A tryptophan, exposed in a loop and flanked by phenylalanines, gives this site its character: a greasy, aromatic patch with charged and polar residues around its rim. It belongs to the target, bacterial thioredoxin, a small protein that reduces disulfide bonds in other proteins. The binder is a 70-residue helical miniprotein.

Target, thioredoxin: MEHLTLDTFKTKVFDFENSKEWKFEGDKPCIIDFYADWCGPCKMVAPILEELSKEYDGKVDIYKIDTEKEQELAGVFGIRSIPSILFVPMNAQPQMAAGALPKNAFEQAIKEVLSVEK

Starting binder: QSFVELGEEYKREFPEEYRELERKAKREAAKRGISVRKQMAIFALQLSIALSSGSEDPLEDLRDILEFLQ

Structure prediction before any mutation:
């Protein structure tokens, strides 16, 4: 799964430096995992996201943000706990879920928030 | 809806809470080396996400974020 930096986030997801409103830059819905290496629950989410990345290849992009390396991004999105999962649809406001999710919760969010069927 | 419009709606609806947020925004903007206007846009983004995520008290969520990050 691709890791986003401040610069790639702005080009692939949202240019918060230059936008007056939410405007998604991507061409597919995406999921963004805010994590850290020291975070035990984050390690439980990672293999679930690897499975989903393969299952939804070409339909949903899945990215990771290392909050230790990308502290500015974490601050911009008000990350208070990890993991935090951002669900980004094509034509609506993104939604954030705090904490680890089981696979079926991700699948439900992909269907209901991202409007993507398997 | 623009970030400015969202902020003005909250200012009208919750004026005292908004004033507290502005004071914290001034401090946070100085810490980050950015304008107060840009920091307020960041708060509007966070507020927008809280609203879309079903938060029952988006302004309290913002205050909690600010306290956690300080």
């Amino acid at each position: 799964m691709e890791h986003l930096t401040l610069d790639t986030f702005k080009t692939k997801v949202f240019d918060f430096e230059n936008s007056k409103e939410w405007k998604f830059e991507g061409d597919k819905p995406c999921i963004i995992d805010f994590y850290a290496d020291w975070c035990g629950p984050c390690k439980m989410v990672a293999p679930i996201l690897e499975e989903l990345s393969k299952e939804y290849d070409g339909k949903v992009d899945i990215y990771k943000i290392d909050t230790e390396k990308e502290q500015e991004l974490a601050g911009v999105f008000g990350i208070r706990s990890i993991p935090s999962i951002l669900f980004v649809p094509m034509n609506a406001q993104p939604q954030m879920a705090a904490g680890a999710l089981p696979k079926n919760a991700f699948e439900q969010a992909i269907k209901e928030v991202l409007s993507v069927e398997k | 809806q623009s970030f400015v419009e969202l902020g003005e709606e909250y200012k009208r609806e919750f004026p005292e809470e908004y004033r507290e947020l502005e004071r914290k925004a001034k401090r946070e903007a100085a810490k980050r080396g950015i304008s107060v206007r840009k920091q307020m846009a960041i708060f509007a983004l966070q507020l927008s996400i809280a609203l879309s995520s079903g938060s029952e008290d988006p302004l309290e969520d913002l205050r909690d974020i600010l306290e956690f990050l300080q």

The tryptophan is the target's Trp22. Around it lie the target's Phe14, Val76 and Phe77, with Glu17, Lys20, Gln93 and Arg80 further out. Helix 3 of the binder does most of the work. Its Leu45 packs on Phe14, Trp22 and Phe77, its Ile42 on Val76 and its Ile49 on Phe77 and Pro94, while Gln46 hydrogen-bonds to the backbone of Gly75 and Val76. Phe3 on helix 1 and Ile65 and Phe68 on helix 4 cover the edges.

Structures and outcomes here are all computed, and only experiments could confirm them. Each variant is made from the parent, the best design so far, and replaces it only if it comes out ahead.

### Variant 1: Ile42Gln, Leu45Tyr, Phe68Glu

In the parent, Ile42 packs on the target's Val76, Leu45 on its Phe14, Trp22 and Phe77, and Phe68 on its Arg80. The combination is predicted to be severely damaging, and the parent stays. The model finds no reliable placement for the variant, so new contacts can't be read. Polar Gln42 is probably a poor partner for Val76, but the three edits can't be separated.

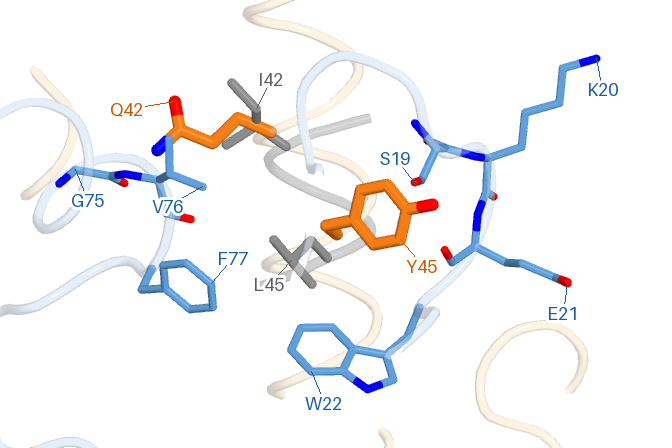
Ile42Gln and Leu45Tyr laid onto the parent's pose, old side chains gray, new ones orange and target residues, including Trp22, Val76 and Phe77, blue. Only one of the repeated predictions is pictured each time, with dashes for its possible hydrogen bonds; the discussion ignores those that don't recur across predictions.

### Variant 2: Ser48Arg, Phe68Tyr

Ser48, on helix 3, hydrogen-bonds to the target's Gln93; Phe68 packs on Arg80 from helix 4. This variant comes out far behind in the prediction, and the parent is kept. Again the binder isn't placed with any certainty. Arg48 brings bulk and charge to a spot held by a small polar residue, which may be the larger disturbance.

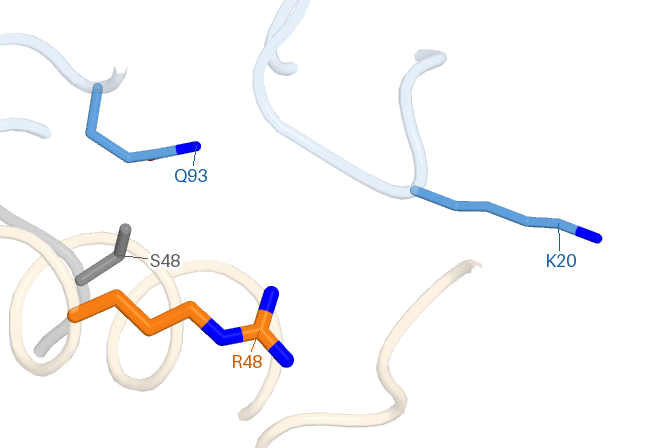
Ser48Arg laid onto the parent's pose, near the target's Lys20 and Gln93.

### Variant 3: Phe3Tyr, Ser52Ala, Ile65Leu

Phe3 packs on the target's Phe14, Lys20 and Glu21. Ser52 hydrogen-bonds to the backbone of Pro94, and Ile65 packs on Gly78 and Arg80. Together the edits bring a clear predicted gain, and all three carry forward.

Tyr3 keeps the packing and adds a hydrogen bond to the backbone of the target's Ser19. Ala52 now packs on Gln93, while Leu65 has only slight contact with Arg80. Binder Asp64 loses its salt bridge to Arg80, so the gain has a cost. A likely contributor is Tyr3, which keeps the aromatic ring and adds a polar group.

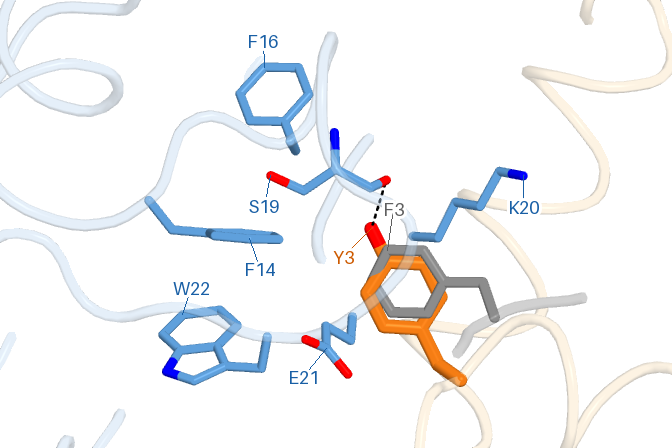
Phe3Tyr beside the target's Phe14, Ser19, Lys20, Glu21 and Trp22.

### Variant 4: Tyr3Arg, Lys38Leu, Asp64Asn

Tyr3 has the contacts just described. Lys38, on helix 3, lies near the target's Glu17 with little contact, and the backbone of Asp64 hydrogen-bonds to Arg80. By the score the variant is far inferior, so the parent stands. No dependable pose emerges. The charge changes look unhelpful: Arg3 puts a positive charge by the target's Lys20, and Leu38 removes one near Glu17.

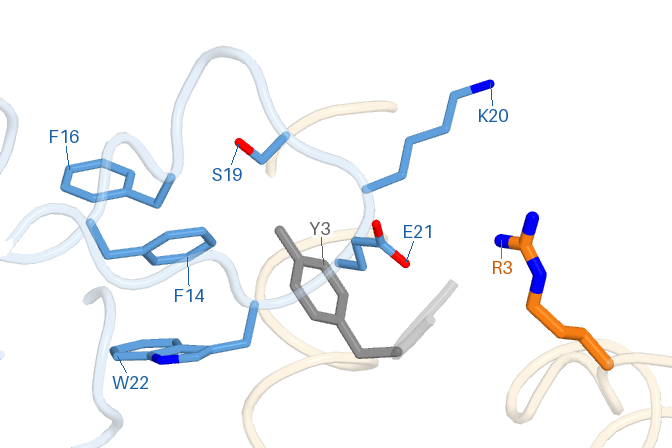
Tyr3Arg laid onto the parent's pose, near the target's Phe14, Lys20, Glu21 and Trp22.

### Variant 5: Lys38Arg, Leu45Met

Lys38 is still only loosely placed by Glu17, and Leu45 packs on the target's Phe14 and Trp22. The pair is predicted to be advantageous, by a clear margin, and both edits join the parent.

Arg38 packs on Glu17 and hydrogen-bonds to its backbone. Met45 touches Phe14, Trp22, Val76 and Phe77. Nearby, Ile49 gains contact with Leu86 and Gln95, and the side chain of Tyr3 shifts its hydrogen bond from the backbone of Ser19 to that of Trp22. Long, nonpolar Met45 probably suits the greasy patch, though Arg38 may matter as much.

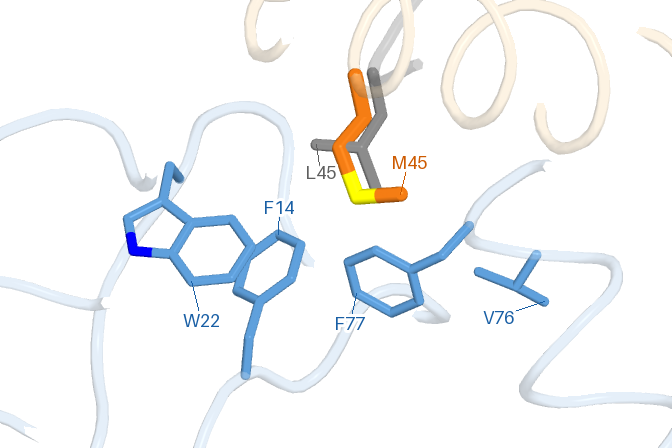
Leu45Met among the target's Phe14, Trp22, Val76 and Phe77.

### Variant 6: Ser2Lys, Met45Glu, Leu65Ala

Ser2 makes slight contact with the target's Lys20 and Glu21, and Leu65 with Arg80. Met45 has the four hydrophobic partners gained above. The result is a large predicted loss, and nothing is carried forward. The model can't settle on a binding mode. Glu45 would put a negative charge among hydrophobic side chains, the most plausible single problem here.

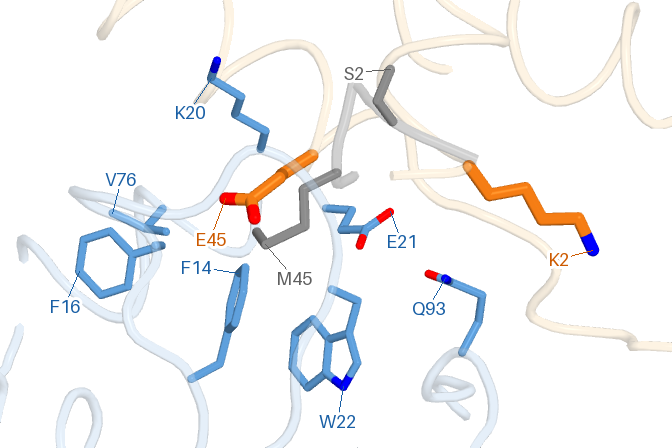
Met45Glu and Ser2Lys laid onto the parent's pose, with the target's Phe14, Lys20, Trp22 and Val76.

### Variant 7: Ser48Ala, Phe68Ala

Ser48 hydrogen-bonds to the target's Gln93, and Phe68 packs on Gly78 and Arg80. This pair falls far behind in the prediction, leaving the parent unchanged. With no trustworthy pose, the contacts give no direct explanation. Alanine can't make Ser48's side-chain hydrogen bond, which may contribute, but the effect of each edit remains unknown.

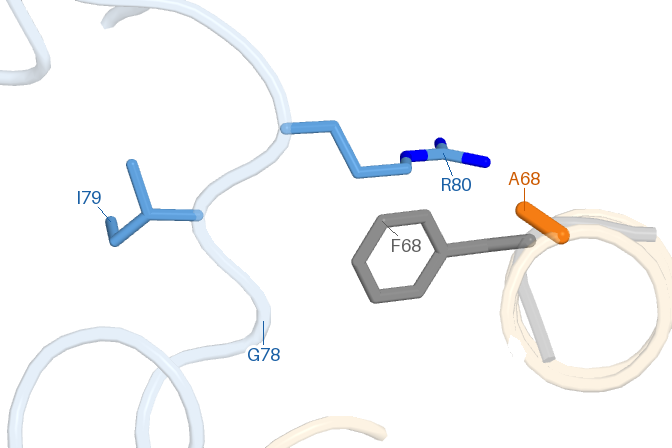
Phe68Ala near the target's Gly78, Ile79 and Arg80.

### Variant 8: Arg38Lys, Ile42Phe, Ala52Ser

Arg38 packs on the target's Glu17 and hydrogen-bonds to its backbone. Ile42 packs on Val76, and the backbone of Ala52 hydrogen-bonds to Gln95. The outcome is again heavily damaging by prediction, and the parent remains. The binder's position is left uncertain. Lys38 and Ser52 both occur in the starting design, so the new element is Phe42, whose larger ring may not fit at Val76. That is suspicion, not proof.

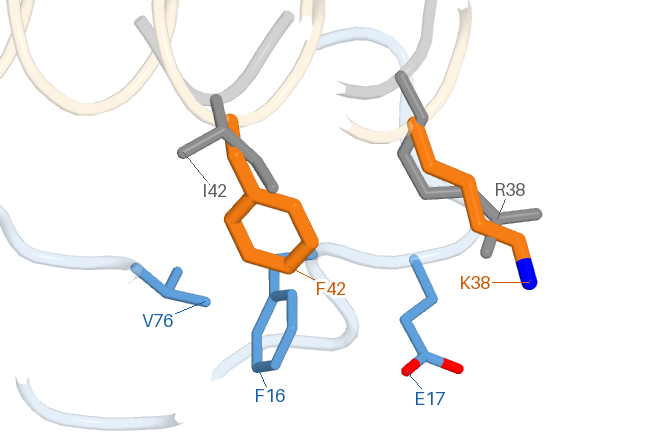
Arg38Lys and Ile42Phe laid onto the parent's pose, near the target's Phe16, Glu17 and Val76.

### Variant 9: Gln46Thr, Leu65Val

Gln46, in the middle of helix 3, hydrogen-bonds to the backbone of the target's Gly75 and Val76 and packs on Phe77. Leu65 grazes Arg80. Here the variant is much inferior by the score, and the parent holds. Its pose can't be trusted. Thr46 is polar but shorter, and may not reach what Gln46 reaches.

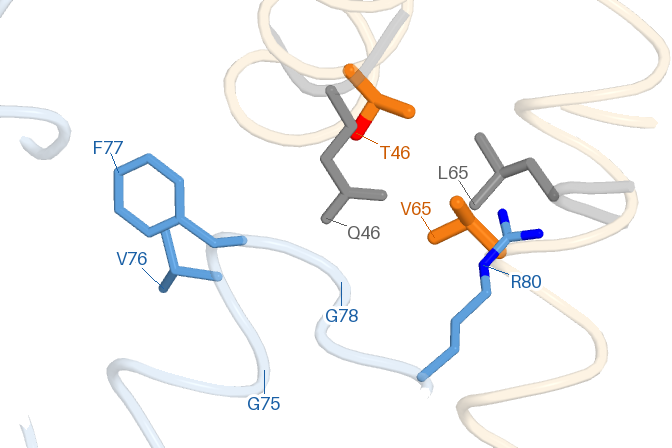
Gln46Thr and Leu65Val laid onto the parent's pose, near the target's Gly75, Val76, Phe77 and Arg80.

### Variant 10: Arg32Asn, Met45Ile, Gln46His

Arg32, on helix 2, hydrogen-bonds to the backbone of the target's Gly75, as Gln46 does from helix 3. Met45 fills the patch around Trp22. A large loss is predicted, so all three edits are dropped. No firm interface can be described. Asn32 is shorter and lacks arginine's charge, which may weaken the hold near Gly75, yet any of the three could be responsible.

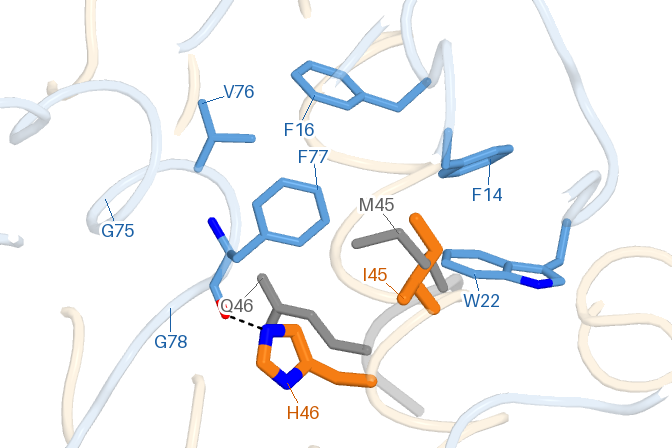
Met45Ile and Gln46His near the target's Phe14, Trp22, Gly75, Val76 and Phe77.

### Variant 11: Arg38Met, Ile42Arg, Leu65Met

Arg38 holds the target's Glu17, Ile42 packs on Val76, and Leu65 has slight contact with Arg80. The prediction puts this variant far behind, and the parent continues. Where the binder would sit is unclear. Two changes seem chemically reversed: Met38 gives up a positive charge beside Glu17, and Arg42 places one against hydrophobic Val76.

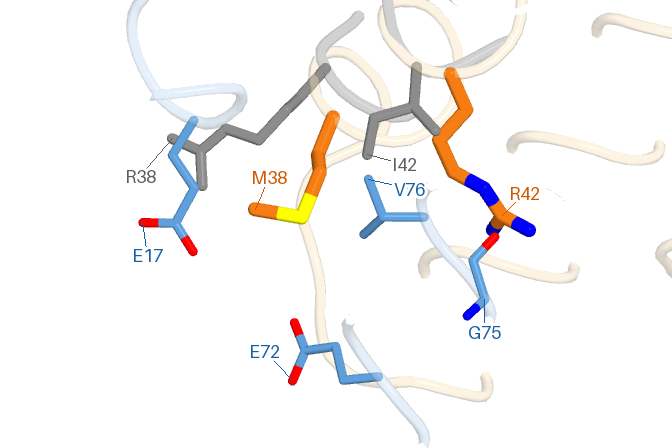
Arg38Met and Ile42Arg laid onto the parent's pose, near the target's Glu17, Glu72, Gly75 and Val76.

### Variant 12: Met45Phe, Gln46Val

Met45 packs on the target's Phe14, Trp22, Val76 and Phe77; its neighbor Gln46 hydrogen-bonds to the backbone of Gly75 and Val76. The double change is predicted to be strongly damaging, and the parent is retained. The modelled pose is too uncertain to interpret. Val46 has no polar group with which to replace those hydrogen bonds, a likely part of the loss, though Phe45 isn't cleared.

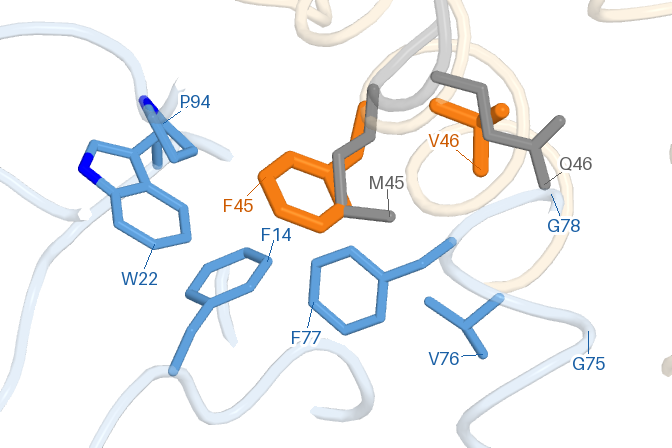
Met45Phe and Gln46Val near the target's Phe14, Trp22, Gly75, Val76 and Phe77.

### Variant 13: Ile49Ser, Ala52Asp

Ile49 packs on the target's Phe77, Leu86, Pro94 and Gln95, and the backbone of Ala52 hydrogen-bonds to Gln95. By the score this is far inferior to the parent, which stays in place. No settled pose is available. Ser49 is small and polar where a hydrophobic side chain had several partners, and Asp52 adds a charge; either could hurt.

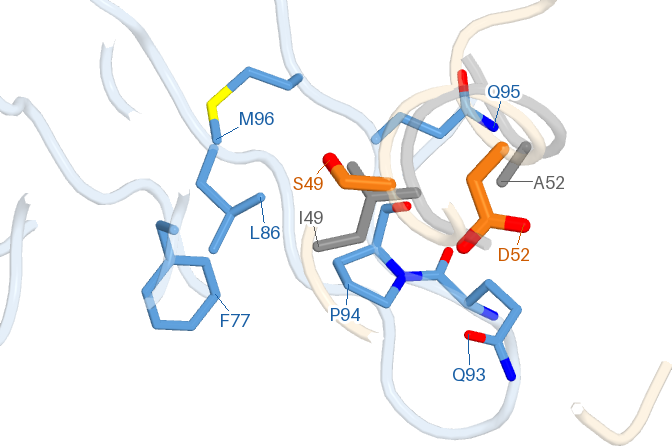
Ile49Ser and Ala52Asp laid onto the parent's pose, near the target's Phe77, Leu86, Pro94 and Gln95.

### Variant 14: Lys31Arg, Ala41Ile, Phe68Ala

Lys31 and Ala41 have no steady contact with the target; Phe68 packs on its Gly78 and Arg80. The variant comes out clearly ahead in the prediction and becomes the parent, with all three edits.

Ile41 packs on the target's Lys20, Arg31 lightly touches Glu72, and Ala68 still packs on Arg80. Tyr3 now packs on Trp22 and Gln93 and hydrogen-bonds to Gln93, losing its bond to the Trp22 backbone. Larger, nonpolar Ile41 probably helps by adding contact, but the edits aren't separated. Phe68Ala, also present in variant 7, is evidently tolerated in this company.

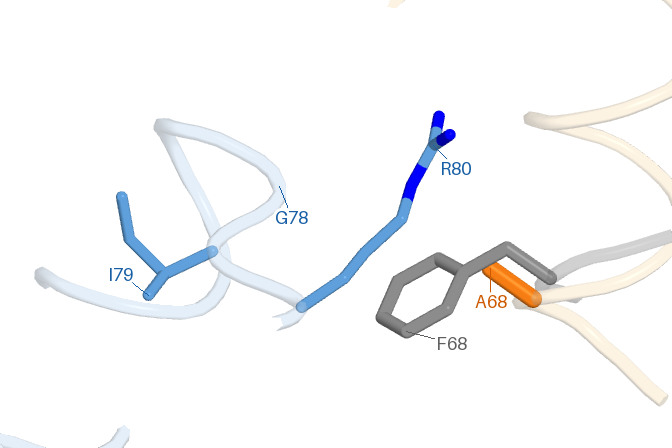
Phe68Ala near the target's Gly78, Ile79 and Arg80.

### Variant 15: Arg37Glu, Ala44Met, Ser48Ala

Arg37 lies close to the target's Lys20, which has the same charge. Ala44 has no steady contact, and Ser48 hydrogen-bonds to Gln93. The variant is inferior by the score, a plain loss, and the parent stays.

Here the contacts can be read. Glu37 and Met44 make no steady contact, and Ala48 packs on Gln93 without the hydrogen bond. Arg38 gains packing on Phe16, and Leu65 on Gly78 and Arg80, yet these don't offset the loss. The missing hydrogen bond is a reasonable suspect.

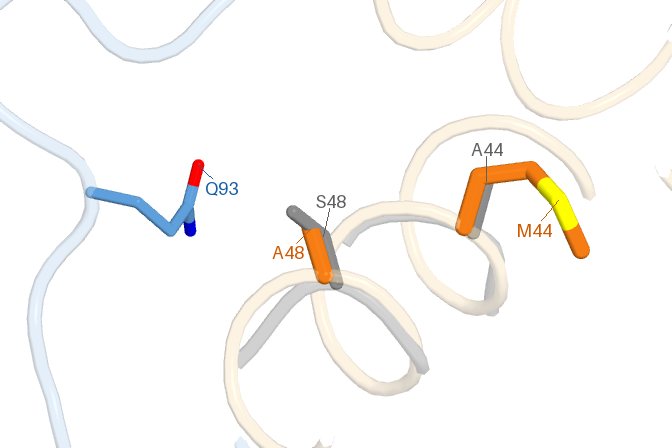
Ser48Ala and Ala44Met near the target's Gln93.

### Variant 16: Tyr10Phe, Glu16Arg, Ser48Ala

Tyr10 and Glu16, on helices 1 and 2, have no steady contact with the target, while Ser48 has its hydrogen bond to Gln93. A large predicted loss follows, and the parent is unchanged. Phe10 and Arg16 also touch nothing steadily, and Ala48 only packs on Gln93. Losing one hydrogen bond may contribute, but the contacts don't explain so large a drop.

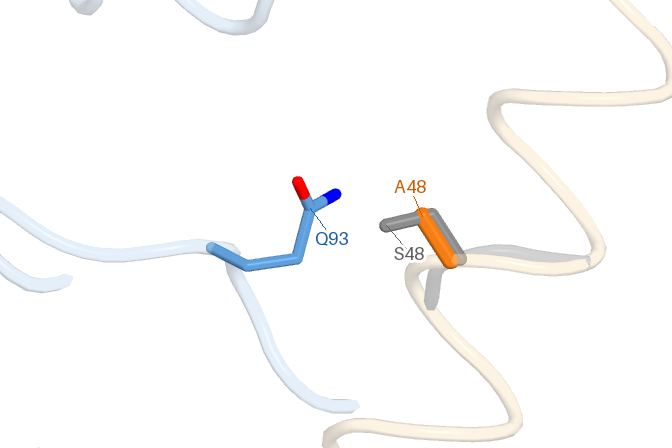
Ser48Ala near the target's Gln93.

### The final design

The best design is the one from variant 14, predicted to be far superior to the start. It carries Phe3Tyr, Lys31Arg, Lys38Arg, Ala41Ile, Leu45Met, Ser52Ala, Ile65Leu and Phe68Ala.

Final binder: QSYVELGEEYKREFPEEYRELERKAKREAARRGISVRRQMIIFAMQLSIALASGSEDPLEDLRDLLEALQ

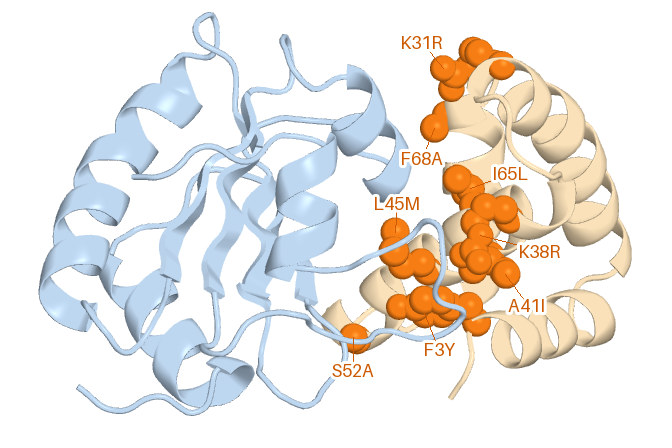
The whole final complex, target pale blue and binder pale orange, with the side chains that differ from the start as orange spheres.

### What this target wants from a binder

The predictions favor a hydrophobic ridge on helix 3. Position 45 faces the target's Phe14, Trp22, Val76 and Phe77, and Met is the best choice seen; Tyr, Glu, Ile and Phe all appear in losing combinations. Ile42 and Ile49 belong to the same ridge. Polar replacements at either lose, as does Phe42, always alongside other edits.

Polar contacts frame that ridge. Gln46 is worth keeping for the backbone of Gly75 and Val76, since Thr, His and Val all occur in losing variants. Ser48 pairs with Gln93, and every variant that changes it falls behind, though never as a lone edit. Arg38 suits the Glu17 loop, and Arg32 contacts Glu72 and Gly75. At position 3, an aromatic residue with a polar group, Tyr, is favored over Arg.

The edge near Arg80 asks for less: Ala68 is accepted in the best design. What the predictions advise against is charge within the hydrophobic patch, or added positive charge beside Lys20. Because every variant combines edits, testing these positions singly would be the most informative next step.